Target, Cupin type-2 domain-containing protein: MKKYLTAIAFASTLSSFYSVAQQGNVSVNTLVKTTNSWDGSSLPAYPSGTPEITILDINIPAGTTLPLHIHPVINAGVVIKGQLKVTKPSGEVLMLNAGDPIVELVNQVHTGKALGEEDVRIIVFYAGEKGKAITVKKQ

Starting antibody Fv, with heavy (HC) and light (LC) chains each numbered sequentially: VH: QITLKESGPTLVKPTQTLTLTCTFSGFSLATEGVVDSWIRQPPGKALEWLASIFHEDPKLYNPSLKSRLTVTKDTSKNQVVLTMTNMDPVDTATYYCARNTPSNKNYWGQGTLVTVSS VL: DIQMTQSPSSLSTSVGDRVTITCRASQDVNHNLAWYQQKPGKAPKLLIYDATKLQSGVASRFSGSGSGTDFTFTISSLQPEDVATYFCQQYATFVLTFGQGTKLEIK

Predicted structure:
Amino acid sequence: MKKYLTAIAFASTLSSFYSVAQQGNVSVNTLVKTTNSWDGSSLPAYPSGTPEITILDINIPAGTTLPLHIHPVINAGVVIKGQLKVTKPSGEVLMLNAGDPIVELVNQVHTGKALGEEDVRIIVFYAGEKGKAITVKKQ
Amino acid sequence: QITLKESGPTLVKPTQTLTLTCTFSGFSLATEGVVDSWIRQPPGKALEWLASIFHEDPKLYNPSLKSRLTVTKDTSKNQVVLTMTNMDPVDTATYYCARNTPSNKNYWGQGTLVTVSS
Amino acid sequence: DIQMTQSPSSLSTSVGDRVTITCRASQDVNHNLAWYQQKPGKAPKLLIYDATKLQSGVASRFSGSGSGTDFTFTISSLQPEDVATYFCQQYATFVLTFGQGTKLEIK
């Protein structure tokens, strides 16, 4: 076997791997960019204490209504599956389908309900502070 | 015409339980997202919130009165019911029901005066 | 619980005048504030919701401003039919609270 063929085979292998990797496209779609929660209220400043990020993968069984609650920290999410209705005491409603983002209410009471026959799955990011709750319930 | 009407006794004795019914009529609803409330107003005084019930069933109660209050709904009759136990003369007030809708509409009943006296 | 304090408690002014009523919350309620008008013997009527938004069918002389703890209700040019008591209400938390009211009269 020629030494030249060994070098070519190595370079060809690397080129093949790089060619396959370069076939993929990076795509970026902005789902939301805002300084407001979904009801138009201004978001608070980020906390000044020790940061603590929480990401929850929440499954809400079909037809379930969540307890009334408040989030004391900035939080945002994306519905992965199902249809979610968020309601505040004023009667204002946000309807969310799979793929829809939410910038949730901060320090404002609300509830959510999984509509229809499907469970709702939602991924929620909380920009919190160590030692502080991310959810306060009234039960 | 879209209306709310409070019904129930206008005179109760101290220690009795008050039951008030709010009947909704003329609503063409998306039934989801409504929030119904009970509010009272003693003669010549400020409004006082008593309770709220979401269409989805979560409830809020005035904490100073929570042990005495129950709010329920009957969607088949299009009614919301307030029960208030152990009535006292200081509970004499006009009692209102009100509805908030997802389209940001707000509706009030005409109110009913409840007098608590022996 | 959040206390709502209105100022003034009563006001007497002339037709055509600008009227200003304030409401102060003991805690931050963001924009979760409503203004109601109540005429004698009548149920309250919602004028302003979410601090600044005019309810459908309400005259444009009514407006609201503020966020957080300090809120202002304004009548740009007082009309005779605006004689009423005005209430603010917060709905941010688990307890909904009304202000004590401001009685508006024409001198």

Every structure and effect on binding described here comes from computation, not experiment.

## Trial 1: HC Phe54

Is arginine in place of HC Phe54 bad news for binding?

Result: Yes, predicted binding falls far below that of the starting design. In CDR-H2, the phenylalanine lies against target Leu68, Thr87, Lys88, Pro89 and Thr111. The variant cannot be placed reliably, but a charged side chain probably suits this largely uncharged patch poorly.

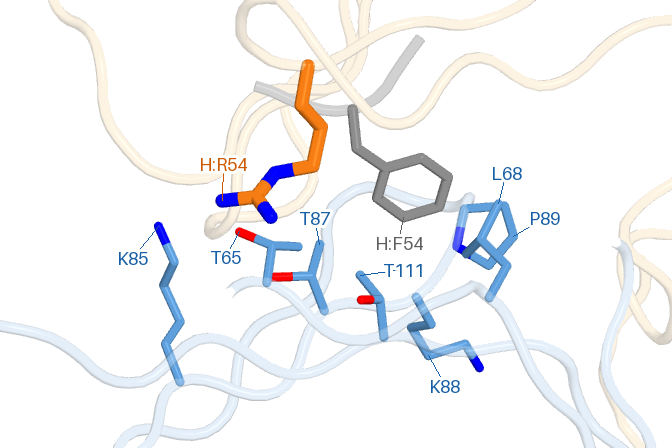
Arginine (orange) in place of HC Phe54 (gray), overlaid on the earlier pose, with target residues including Leu68, Pro89 and Thr111 (blue). In every panel, a dashed line is a polar contact in that particular model; the text goes by what most predictions agree on, which may be fewer bonds.

## Trial 2: HC Glu56

How does isoleucine in place of HC Glu56 compare with the best design so far?

Result: It is predicted to perform far worse. This CDR-H2 glutamate forms a salt bridge with target Lys85 and touches Thr65 and Lys113. No dependable pose emerges, plausibly because isoleucine offers the lysines no opposite charge.

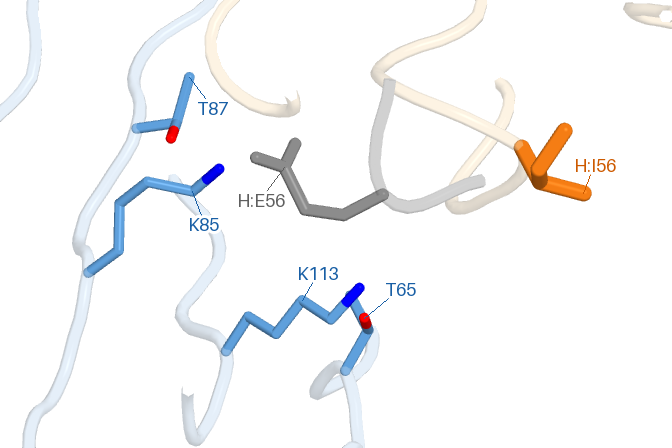
Isoleucine in place of HC Glu56, overlaid on the earlier pose, with target Thr65, Lys85 and Lys113.

## Trial 3: HC Pro58 and LC Thr93

Is the effect of histidine in place of HC Pro58, plus methionine in place of LC Thr93, positive, negative or null?

Result: Strongly negative for predicted affinity. The proline rests on target Thr65, Leu68 and Thr111, while the threonine only grazes target Ile70 and Val109. Larger residues may not fit, but the variant's placement is uncertain and neither change is tested alone.

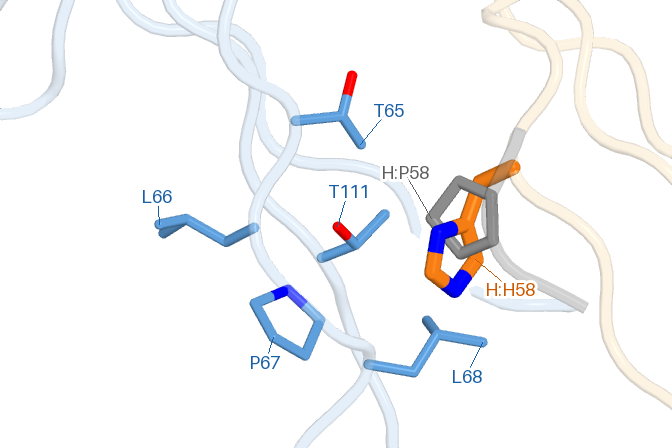
Histidine in place of HC Pro58, with target Thr65, Leu68 and Thr111.

## Trial 4: HC Glu32 and LC Phe94

What comes of asparagine in place of HC Glu32, together with threonine in place of LC Phe94?

Result: A large reduction in predicted binding, with no trustworthy pose. The glutamate touches target Lys85. The phenylalanine, in CDR-L3, nestles among target Leu68, His69, Ile70, Val109, Val136, Lys137 and Lys138. Losing that broad contact could be costly, though either change may contribute.

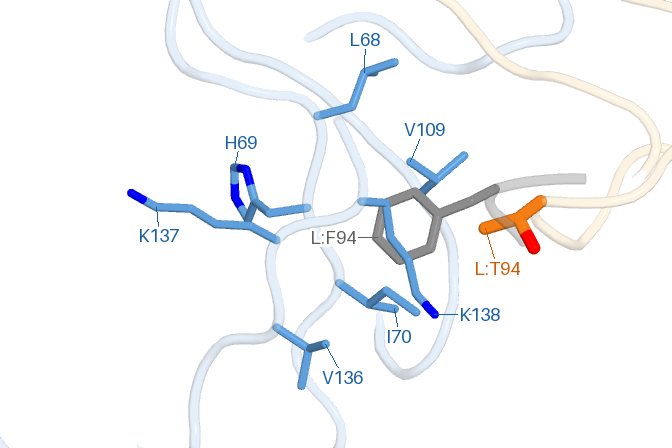
Threonine in place of LC Phe94, with target Leu68, Ile70 and Val109.

## Trial 5: LC Phe94

Before tryptophan in place of LC Phe94 goes on an order sheet, does it hurt binding?

Result: Yes, modelled binding suffers badly. Phenylalanine fits between target Ile70, Val109 and their neighbours, whereas the variant finds no convincing placement. Aromatic character is apparently not enough, and the larger ring may be the obstacle.

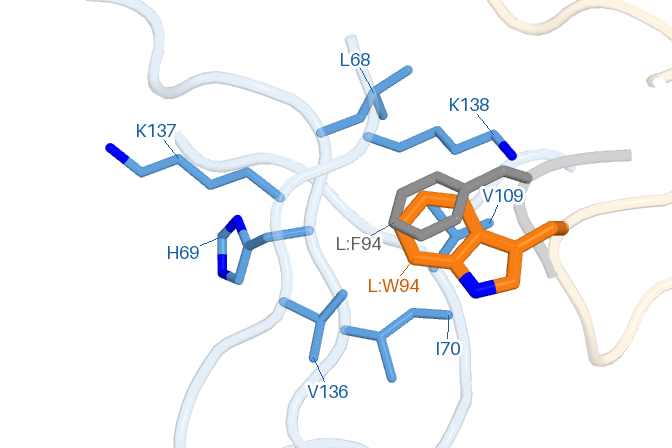
Tryptophan in place of LC Phe94, with target Ile70, Val109 and Lys138.

## Trial 6: HC Asn104

Does arginine in place of HC Asn104 spell trouble?

Result: No, predicted binding rises sharply, and the change is carried forward. In CDR-H3, asparagine scarcely reaches target Glu92, while arginine lies against it and forms a salt bridge. The added reach and charge seem to outweigh lost packing between LC Asn32 and target Gln108.

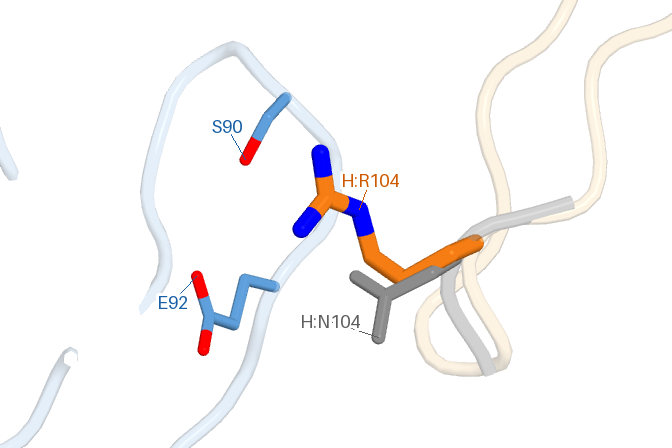
Arginine in place of HC Asn104, with target Ser90 and Glu92.

## Trial 7: LC Leu96

How does phenylalanine in place of LC Leu96 measure up to the best design so far?

Result: It is predicted to roughly match it, so leucine stays. The ring turns a glancing CDR-L3 contact with target Pro89 into fuller packing. HC Asn100 gains a hydrogen bond to that proline's backbone, and LC Thr93 meets target Ile70, yet these additions bring no clear benefit.

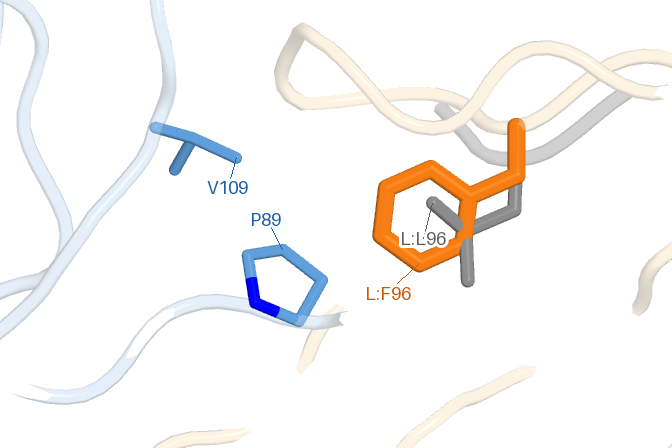
Phenylalanine in place of LC Leu96, with target Pro89 and Val109.

## Trial 8: HC Glu56

Is aspartate in place of HC Glu56 positive, negative or neutral for affinity?

Result: Positive in the prediction, and the change is kept. Glutamate forms a salt bridge with target Lys85 alone, while aspartate pairs with both Lys85 and Lys113. The shorter side chain probably positions its charge better. Elsewhere, LC Leu96 settles against target Pro89, and LC Phe94 loses touch with target Val136.

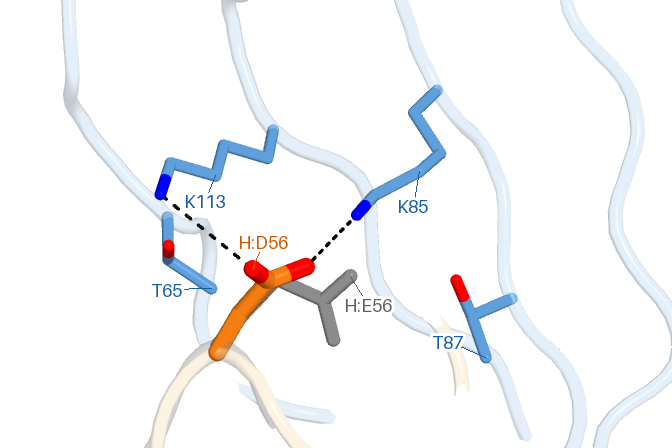
Aspartate in place of HC Glu56, with target Thr65, Lys85 and Lys113.

## Trial 9: LC Phe94

What happens to binding with tyrosine in place of LC Phe94?

Result: A steep predicted drop. Tyrosine keeps only target Val109 and Lys138 from the phenylalanine's contacts. Hydrogen bonds from LC His31 to target Asp39 and from LC Ala92 to target Val109 also disappear, although HC Leu60 gains contacts. The added hydroxyl may unseat the ring and shift the interface.

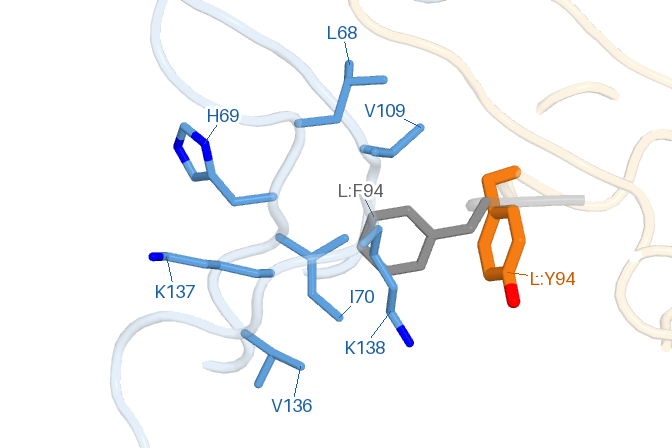
Tyrosine in place of LC Phe94, with target Ile70, Val109 and Lys138.

## Trial 10: LC Phe94

Would ordering the design with glutamine in place of LC Phe94 cost any binding?

Result: Yes, a great deal, as modelled. Of the ring's partners, glutamine retains only target Lys138, and LC His31 again loses its hydrogen bond. New contacts from HC Leu60 and Tyr61 to target Gln139 do not compensate. A flexible, polar side chain seems a poor substitute here.

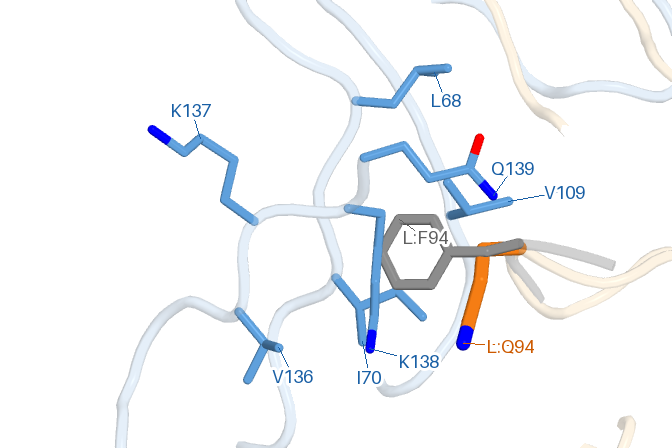
Glutamine in place of LC Phe94, with target Val109, Lys138 and Gln139.

## Trial 11: HC Val35

Is glutamate in place of HC Val35 bad news?

Result: Yes, predicted binding is much weaker. This CDR-H1 valine sits against target Pro89. The variant's pose is unresolved, but burying a charge beside the nonpolar proline ring is likely unfavorable.

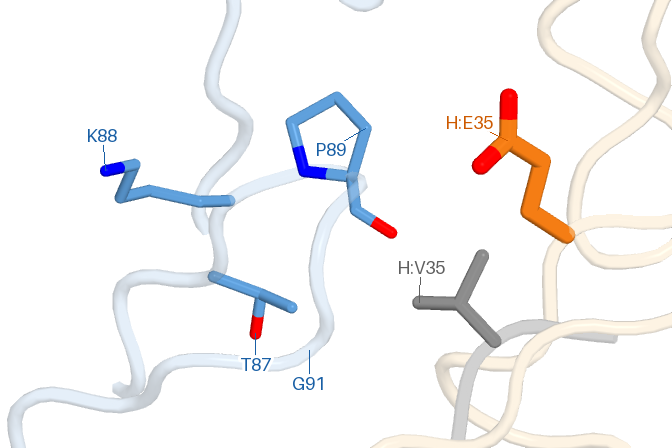
Glutamate in place of HC Val35, with target Lys88 and Pro89.

## Trial 12: HC Asn100 and Thr101

How do phenylalanine in place of HC Asn100 and tyrosine in place of HC Thr101 fare against the best design so far?

Result: The pair is predicted to fall far short. In CDR-H3, the asparagine contacts target Ser90, and the threonine brushes Ser90 and Gly91. Two rings might crowd this turn, though there is no reliable structure to confirm it.

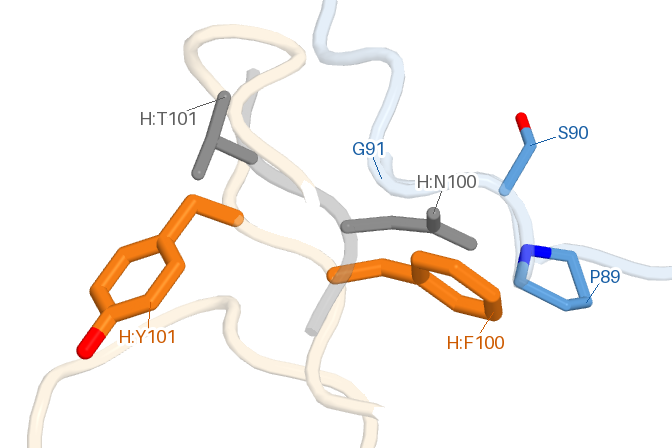
Phenylalanine and tyrosine in place of HC Asn100 and Thr101, with target Pro89, Ser90 and Gly91.

## Trial 13: LC Asn30 and Phe94

Do serine in place of LC Asn30 and valine in place of LC Phe94 move affinity up, down or not at all?

Result: Far down, by prediction. Serine preserves the contact with target Ser41, but valine reaches only target Val109 and Lys138, and LC His31 and Ala92 lose their hydrogen bonds. Earlier trials make the missing ring the likelier cause, although serine is not tested separately.

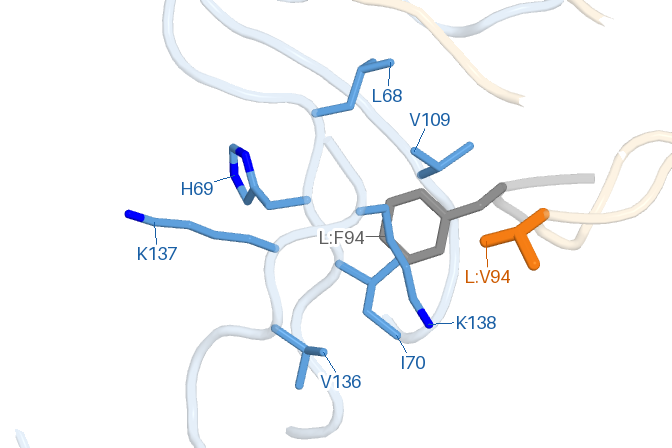
Valine in place of LC Phe94, with target Ile70, Val109 and Lys138.

## Trial 14: LC His31

What is the outcome of asparagine in place of LC His31?

Result: A large loss of computed binding. This CDR-L1 histidine hydrogen-bonds to target Asp39 and lies along Asp39, Gly40 and Ser41. Asparagine keeps only Ser41, perhaps because it is too short to reach the aspartate.

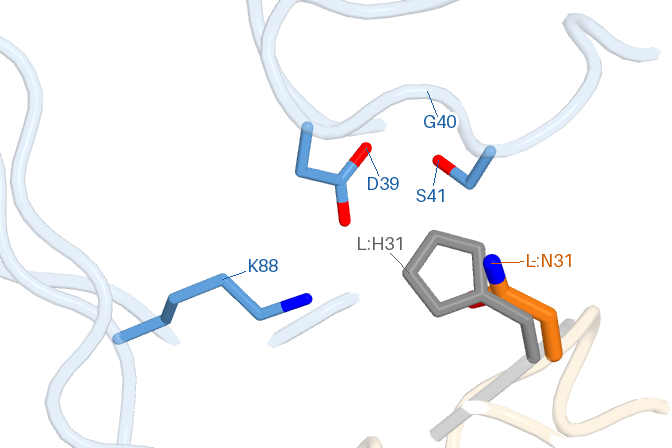
Asparagine in place of LC His31, with target Asp39, Gly40 and Ser41.

## Trial 15: HC Asp56 and LC Asn32

Before anyone orders histidine in place of HC Asp56 with tyrosine in place of LC Asn32, does the pair harm binding?

Result: Yes, predicted binding suffers greatly, and no clear pose emerges. The aspartate pairs with target Lys85 and Lys113, and the asparagine hydrogen-bonds to target Lys88 and Gln108. Lost charge, added bulk or both could be responsible.

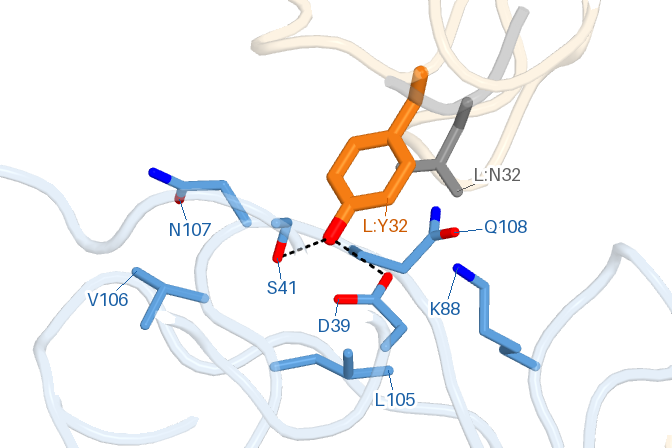
Tyrosine in place of LC Asn32, with target Lys88 and Gln108.

## Trial 16: HC Asn100 and Pro102

Is aspartate in place of HC Asn100, with leucine in place of HC Pro102, bad for binding?

Result: Yes, expected binding drops steeply. The asparagine meets target Ser90, and the proline meets target Val93. A new negative charge or a looser CDR-H3 might be to blame, but the variant's structure is too uncertain to tell.

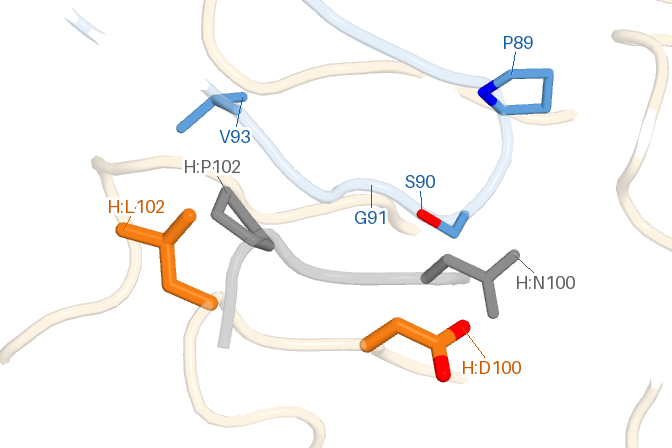
Aspartate and leucine in place of HC Asn100 and Pro102, with target Ser90 and Val93.

## Trial 17: HC Gly33 and LC Val95

How do aspartate in place of HC Gly33 and serine in place of LC Val95 compare with the best design so far?

Result: They are predicted to outperform it, and both are kept. Where glycine only skims the surface, aspartate contacts target Val93 and forms a salt bridge with Lys85, while HC Glu32 loses its own bridge to that lysine. Neither valine nor serine at LC 95 touches the target consistently. The contacts point toward the aspartate, but the gain belongs to the pair.

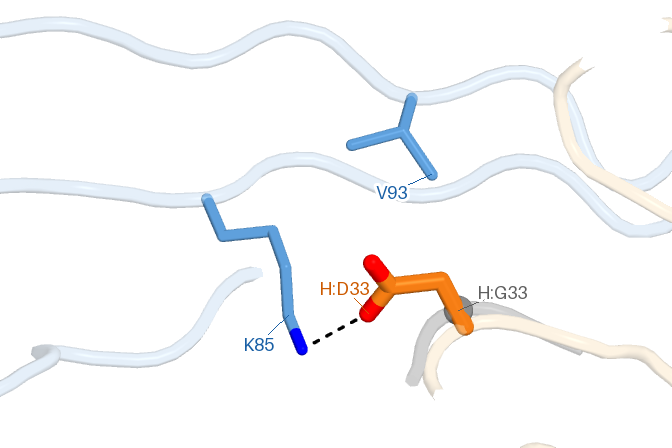
Aspartate in place of HC Gly33, with target Lys85 and Val93.

## What this target wants

The best design overall combines HC Asp33, Asp56 and Arg104 with LC Ser95, and is predicted to bind far better than the start.

Its sequence: VH: QITLKESGPTLVKPTQTLTLTCTFSGFSLATEDVVDSWIRQPPGKALEWLASIFHDDPKLYNPSLKSRLTVTKDTSKNQVVLTMTNMDPVDTATYYCARNTPSRKNYWGQGTLVTVSS VL: DIQMTQSPSSLSTSVGDRVTITCRASQDVNHNLAWYQQKPGKAPKLLIYDATKLQSGVASRFSGSGSGTDFTFTISSLQPEDVATYFCQQYATFSLTFGQGTKLEIK

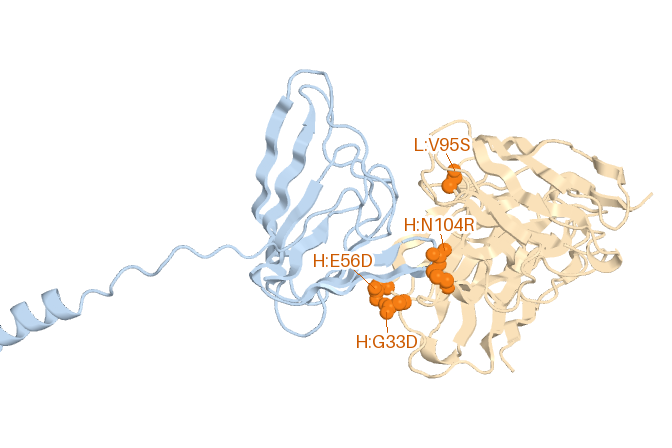
The final complex, with the target pale blue, the binder pale orange and side chains that differ from the start as orange spheres.

The predictions favor a nonpolar centre carried by two phenylalanines: HC Phe54 against target Leu68 and Pro89, and LC Phe94 among target Leu68, Ile70 and Val109. Compact HC Val35 and Pro58 pack alongside.

Around that centre, they favor complementary charges: aspartate at HC 56 for target Lys85 and Lys113, arginine at HC 104 for target Glu92, and probably aspartate at HC 33 for target Lys85. They also favor keeping LC His31 for its hydrogen bond to target Asp39.

They argue against charge at HC 35 or 54, removing the acid at HC 56, and replacing LC Phe94, even with another aromatic residue. Larger side chains at HC 58, HC 100 to 102 and LC 32 also look risky, though that evidence comes only from paired changes.